Q: What surface does this 63-residue minibinder cover? Its target is a bacterial RNase H type-1 domain-containing protein.

Target: MNYSVFRHMEKIVIYSDGGSRGNPGPAALGVYIETLDKSYGEYLGEKTNNEAEYAAIVFGLKKIKSLIGKAKAKQAAVECRMDSELACKQLNHEYKIENEKLQPLFLEVWNLTLDFAHVKFVHVRRELNTVADACANQAMDRAAQRQGLF

Starting binder: MSEEEEEELFWELLGRYLRWYEFNKGGKNPTPEIKELQERLAKMAGESVEEFLKAVEEWMKSQ

Computed backbone of the complex, before any changes:
């Protein structure tokens, strides 16, 4: 091992967004892994806004690990960007997590962060999260079309 | 221990240390156990403890 270990640590920037139409209501997630130029959207069924936000973070961390492999994930520094101030502050230990539906999702994020060398959670303005938002909306629209709701 | 196993252990211990560092406001007040971890990581990296700690501080500032 040598001093250059930080030069070999890959930084990965990822954006996540989750939302529902109603709270709870039809929900979807969107993820943009900027560093890898990969984007994803997935319909979640009935969820609250906050459940969808957490699901997006879980999905994103799992996807990074799947794309780069377990060994590379352990050597990566991930910056998770989101426009949910609540999720960001909960993940940064500034807010309690009293909602029972969010607790297992928080624990899942916690476990996933241990698969990486470092994970940082950053709040960004909504206008900076547009790719992830578009992915979530597209997943929602595709699900609505399949259900014949237009 | 194989070279692969040593590398895996290094990254596991480094991740643990970086999480502690961030949680403890930039590495303030290390316990004896943390000092031992610092020494172990520095040795595995082939650096002095002072060089290793400076490298961590600089990397964390850039994050």
């Amino acid at each position: 091992m040598n001093y250059s270990v930080f030069r070999h640590m890959e930084k990965i920037v990822i954006y996540s967004d989750g939302g529902s139409r109603g709270n709870p209501g039809p929900a979807a997630l969107g993820v943009y892994i900027e560093t890898l130029d990969k984007s994803y959207g997935e319909y979640l069924g009935e969820k609250t806004n906050n459940e969808a936000e957490y699901a997006a973070i879980v999905f994103g961390l799992k996807k990074i690990k799947s794309l780069i492999g377990k060994a590379k994930a352990k050597q990566a520094a991930v910056e998770c960007r989101m426009d949910s101030e609540l999720a960001c502050k909960q993940l940064n230990h500034e807010y309690k997590i009293e909602n029972e539906k969010l607790q297992p999702l928080f624990l899942e994020v916690w476990n996933l962060t241990l698969d990486f060398a470092h994970v940082k959670f950053v709040h960004v303005r909504r206008e900076l999260n547009t790719v992830a938002d578009a992915c979530a909306n597209q997943a929602m629209d595709r699900a609505a079309q399949r259900q014949g709701l237009f | 221990m194989s070279e692969e196993e040593e590398e895996e252990l290094f990254w596991e211990l480094l991740g643990r240390y970086l999480r502690w560092y961030e949680f403890n406001k930039g590495g303030k007040n290390p316990t004896p156990e943390i000092k031992e971890l610092q020494e172990r990581l520095a040795k595995m990296a082939g650096e002095s403890v002072e060089e290793f700690l400076k490298a961590v501080e600089e990397w964390m500032k850039s994050q």

A: Binder helices 1 and 3 cover the target's N-terminal segment, around Val5, Phe6 and Met9, and a neighbouring patch that includes Lys74, Gln75, Ala117 and His118. Every structure and outcome here is computed, and none is measured. Each design is compared with the template, the best design so far.

Q: What do the swaps W11Q and A45L do?

A: Binder Trp11, in helix 1, rests against the target's Val5, Met9 and Gln75, while Ala45 in helix 2 makes no lasting contact. The design ranks far lower and cannot be placed reliably. Losing the large indole ring is the likelier cause, though the swaps are not separated.

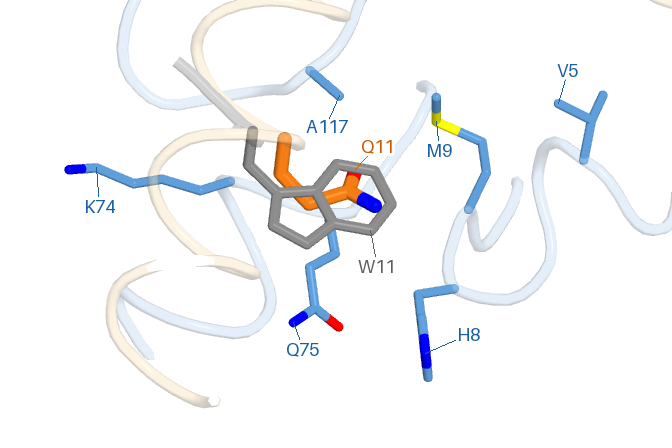
W11Q near target Val5, Met9 and Gln75, with the old side chain gray, the new one orange and target residues blue. Dashes in these pictures mark polar contacts in a single prediction; only those that persist from model to model count as bonds in the text.

Q: And W11Q paired with W59F?

A: Binder Trp59, in helix 3, touches the target's Phe6, Met9, Ala77 and His118. With both tryptophans replaced, predicted affinity falls sharply. No clear binding mode emerges, probably because too much nonpolar surface is gone.

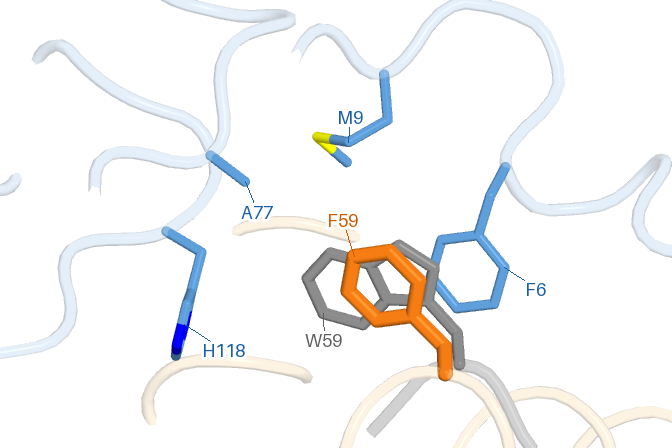
W59F beside target Phe6, Met9, Ala77 and His118.

Q: What about G15S alone?

A: Gly15, in binder helix 1, only grazes target Ala117. The ranking is essentially unchanged, so the swap is dropped. Serine sits against Ala117 and hydrogen-bonds to target Lys74, but binder Arg19 now lies near that lysine, and repulsion may cancel the gain.

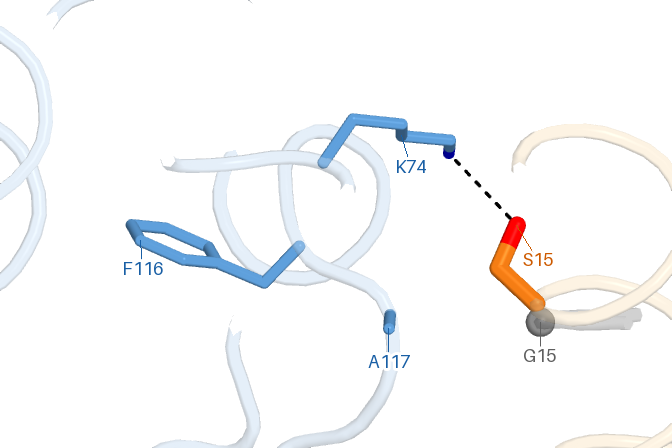
G15S with target Lys74, Phe116 and Ala117.

Q: How do E12K and G15D fare?

A: Binder Glu12, one helical turn from Gly15, forms a salt bridge with target Lys74. This design ranks much worse, and its placement is uncertain. Plausibly, lysine turns attraction into repulsion while aspartate forces a charge into a tight space.

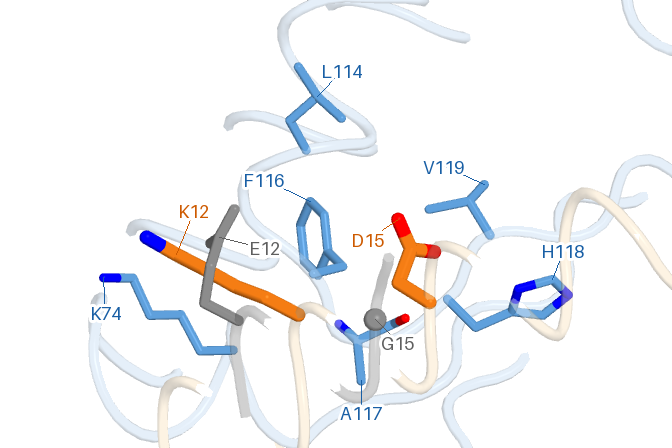
G15D and E12K near target Lys74, Leu114 and Ala117.

Q: What happens with E22D and V56T?

A: Binder Glu22 hydrogen-bonds to target His118, and Val56 in helix 3 leans on target Phe6. This design is predicted to bind more tightly and becomes the template. Both contacts persist, so they do not explain the gain. The shorter aspartate might give up less freedom in making its bond.

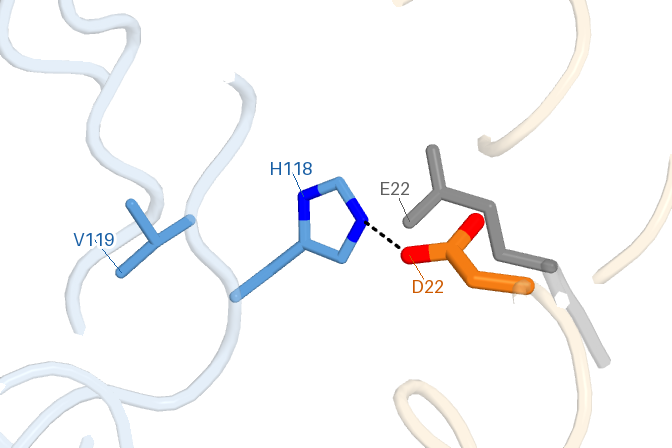
E22D beside target His118 and Val119.

Q: And E47Y with W59L?

A: Glu47, in a binder loop, touches target Tyr3, and binder Trp59 reaches from target Phe6 to His118. Predicted affinity falls steeply, with no dependable arrangement of the complex. Leucine is hydrophobic but probably cannot cover what the broad indole does; the tyrosine may contribute too.

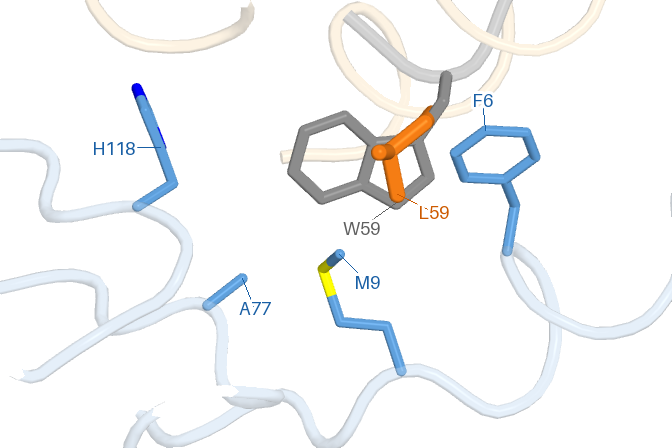
W59L among target Phe6, Met9, Ala77 and His118.

Q: What comes of L18F and Q63M?

A: Binder Leu18 contacts target Phe6 and His118, and the terminal Gln63 makes a backbone hydrogen bond to target Lys120. The design ranks lower. Phenylalanine adds target Met9, and methionine lies across target Lys11, Ala77, His118 and Lys120. However, binder Thr56 leaves Phe6, and Trp59 trades its packing against His118 for a hydrogen bond. The added bulk seems to displace useful neighbours.

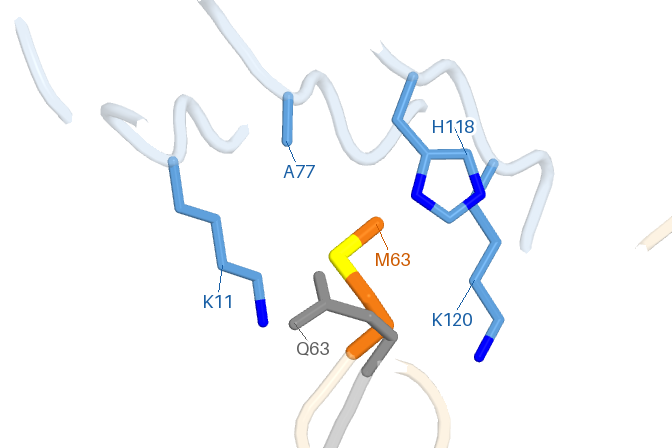
Q63M with target Lys11, Ala77, His118 and Lys120.

Q: How about E47R and A55V?

A: Binder Glu47 and Ala55 both touch target Tyr3, and the alanine, in helix 3, also meets target Phe6. Binding is predicted to be weaker. The new residues keep those partners, and binder Trp11 gains target Ala117, so contacts offer no explanation. Valine's poorer fit to a helix is one possibility.

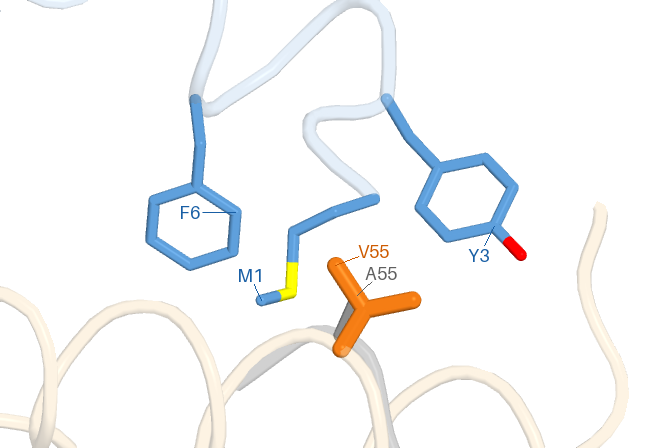
A55V near target Met1, Tyr3 and Phe6.

Q: What do W11F and F23K do?

A: Binder Trp11 covers target Val5, Met9 and Gln75, while Phe23, further along helix 1, meets target His93 and Trp110. The result ranks worse. Phe11 touches only target Lys74 and Gln75, and Lys23 just brushes His93. Either loss of hydrophobic contact could be responsible.

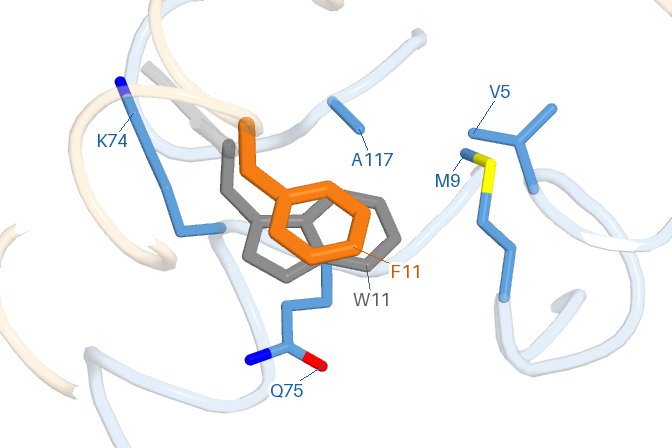
W11F amid target Val5, Met9, Lys74 and Gln75.

Q: And E12Y with W59S?

A: These replace the binder's salt bridge to target Lys74 and its ring against target Phe6, Met9, Ala77 and His118. The design ranks far below the template and has no trustworthy docking position. Serine probably leaves a hollow, and tyrosine cannot supply the negative charge.

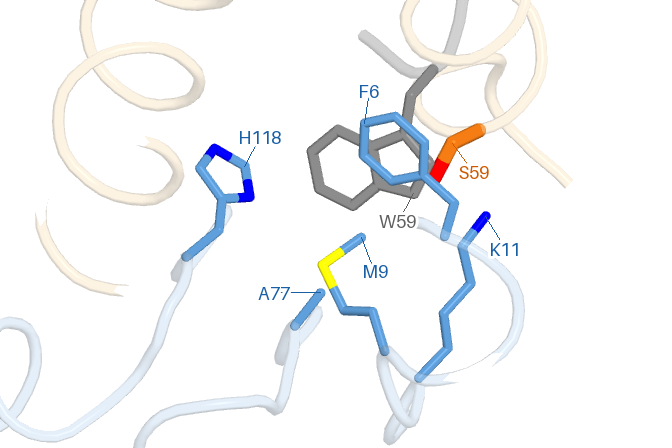
W59S facing target Phe6, Met9, Ala77 and His118.

Q: What does W11M do by itself?

A: It removes the indole lying on target Val5, Met9 and Gln75. Predicted affinity falls. Methionine keeps Met9 and Gln75 but misses Val5, and new contacts from binder Glu47, Phe52 and Glu58 do not compensate. This isolates position 11 and suggests that a flexible chain cannot stand in for a wide, rigid ring.

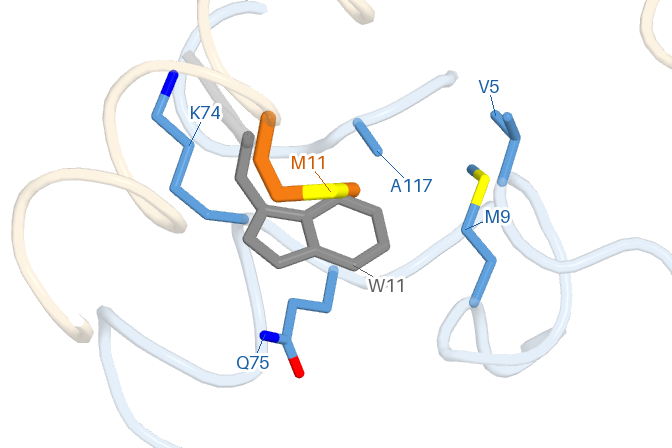
W11M beside target Val5, Met9 and Gln75.

Q: And M60F?

A: Met60, in binder helix 3, hardly reaches target His118. This design ranks higher, so Phe60 joins Asp22 and Thr56 in the template. Its ring settles against His118, probably offering the flat imidazole a better surface than methionine does.

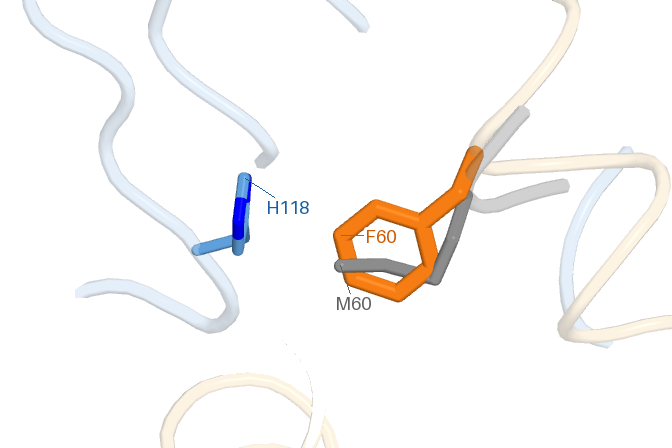
M60F next to target His118.

Q: What follows from W11Q with T56L?

A: Binder Trp11 lies over target Val5, Met9 and Gln75, and binder Thr56 against target Phe6. The ranking is far worse, and the binder's position is unresolved. All the W11Q pairings share this outcome, which points to the polar glutamine without clearing leucine.

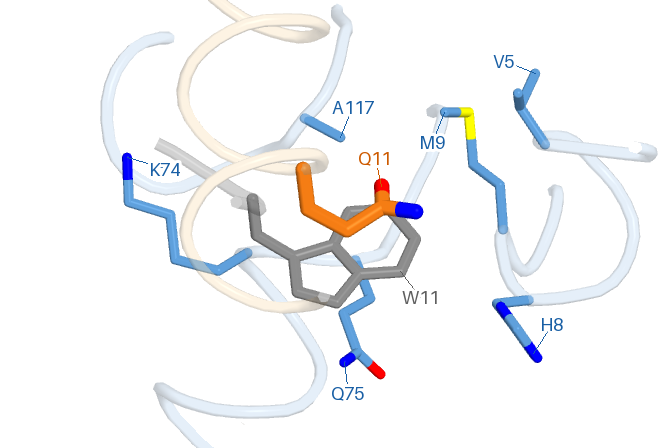
W11Q with target Val5, His8, Met9 and Gln75.

Q: How does G15S fare alongside K25P?

A: Binder Gly15 skims target Ala117, and Lys25, in a binder loop, has no stable target partner. Predicted affinity rises, and both swaps enter the template. Serine again bonds to target Lys74 and touches Ala117, with binder Arg19 close to the lysine. Proline stays off the target but may stiffen the loop. Since G15S alone makes no difference on the starting binder, the gain may reflect proline or the combination with other swaps.

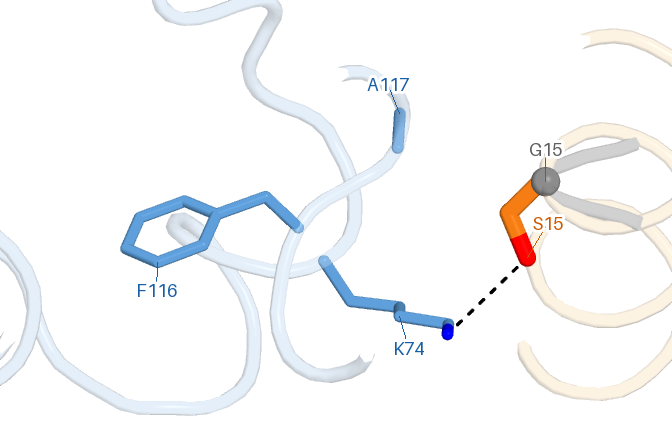
G15S near target Lys74, Phe116 and Ala117.

Q: What about L14M and E51M?

A: Binder Leu14 lightly touches target Val5, Phe6 and Met9, and Glu51 in helix 3 grazes target Met1. The design ranks about level, and the template stays. Met14 presses on Val5 and Phe6, Met51 on target Tyr3, and binder Leu18 on target Ala117. The cost of ordering flexible methionines may offset these contacts.

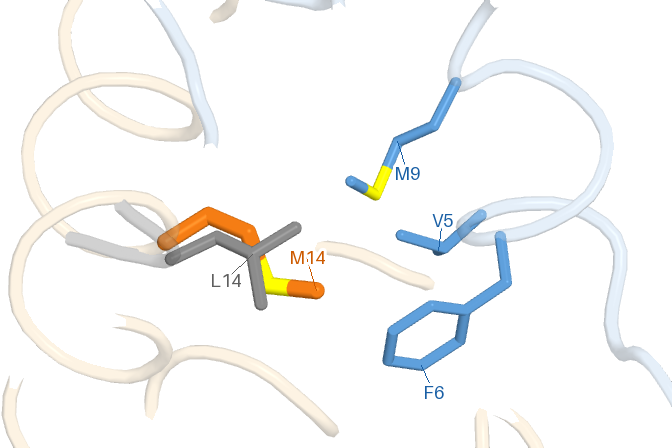
L14M beside target Val5, Phe6 and Met9.

Q: What happens with F10Y and S15Y?

A: Binder Phe10, in helix 1, rests on target Val5, while binder Ser15 bonds to target Lys74 and touches Ala117. The design is predicted to bind much more weakly. Tyr10 keeps Val5. Tyr15 gives up the Lys74 bond for one to target Thr113 and lies on Thr113, Leu114 and Ala117, while binder Arg19 loses Leu114. The large ring at position 15 probably crowds this spot, though neither swap is tested alone.

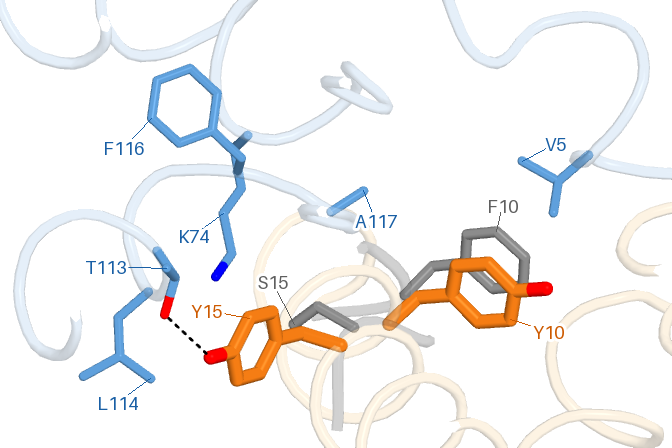
S15Y and F10Y near target Val5, Lys74, Thr113, Leu114 and Ala117.

Q: And L14M with K54H?

A: Binder Leu14 brushes target Val5, Phe6 and Met9, while Lys54 in helix 3 has no consistent partner. Predicted affinity holds steady, and neither swap is kept. Met14 again meets target Val5 and Phe6, and His54 stays clear. Leucine apparently serves about as well.

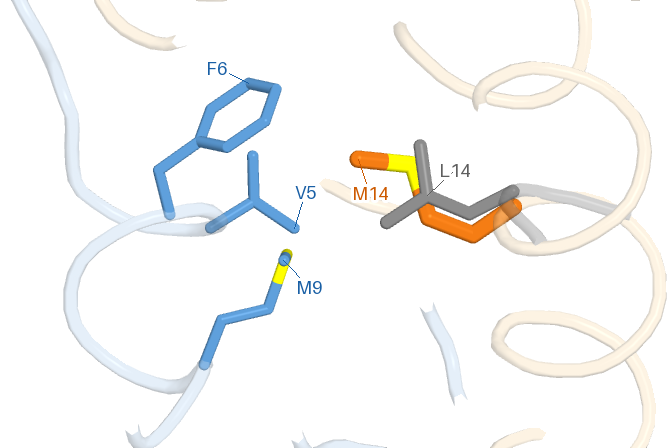
L14M with target Val5, Phe6 and Met9.

Q: What do W11T and A55S do?

A: In this template, binder Trp11 spans target His8, Met9, Gln75 and Ala117, and binder Ala55 sits on target Phe6. The design ranks far lower. Thr11 reaches only target Lys74, and Ser55 merely skims Val5 and Phe6. Both small polar residues probably leave hydrophobic surface poorly covered.

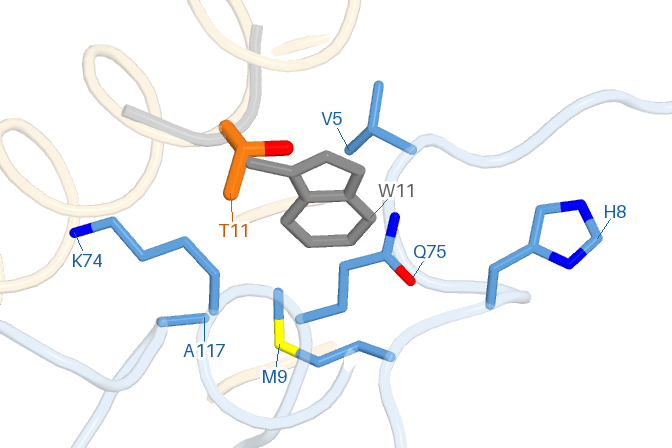
W11T amid target His8, Met9, Lys74, Gln75 and Ala117.

Q: Which design ranks highest overall?

A: The one carrying G15S, E22D, K25P, V56T and M60F. It ranks far above the starting binder, and its interface is predicted with confidence.

Final binder: MSEEEEEELFWELLSRYLRWYDFNPGGKNPTPEIKELQERLAKMAGESVEEFLKATEEWFKSQ

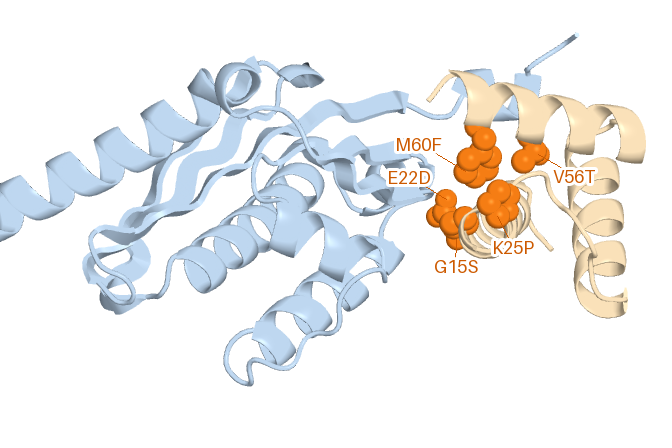
The final complex, with the target pale blue, the binder pale orange and side chains that differ from the start as orange spheres.

Q: What does this target want from a binder?

A: The predictions favor two tryptophans: binder Trp11 over target Met9 and Gln75, and Trp59 across target Phe6, Met9, Ala77 and His118. Every design replacing either ranks lower, though Trp59 is never changed alone. Around target His118 they favor an aromatic ring at binder position 60, with Leu18 and the short, acidic Asp22. Small side chains at binder positions 55 and 56 appear to suit target Phe6, while target Lys74 pairs with an acid at 12 and accepts serine at 15. They argue against small or polar substitutes for the tryptophans and, from paired swaps only, against positive charge at 12 and bulk or charge at 15. Extra contacts alone do not reliably raise predicted affinity.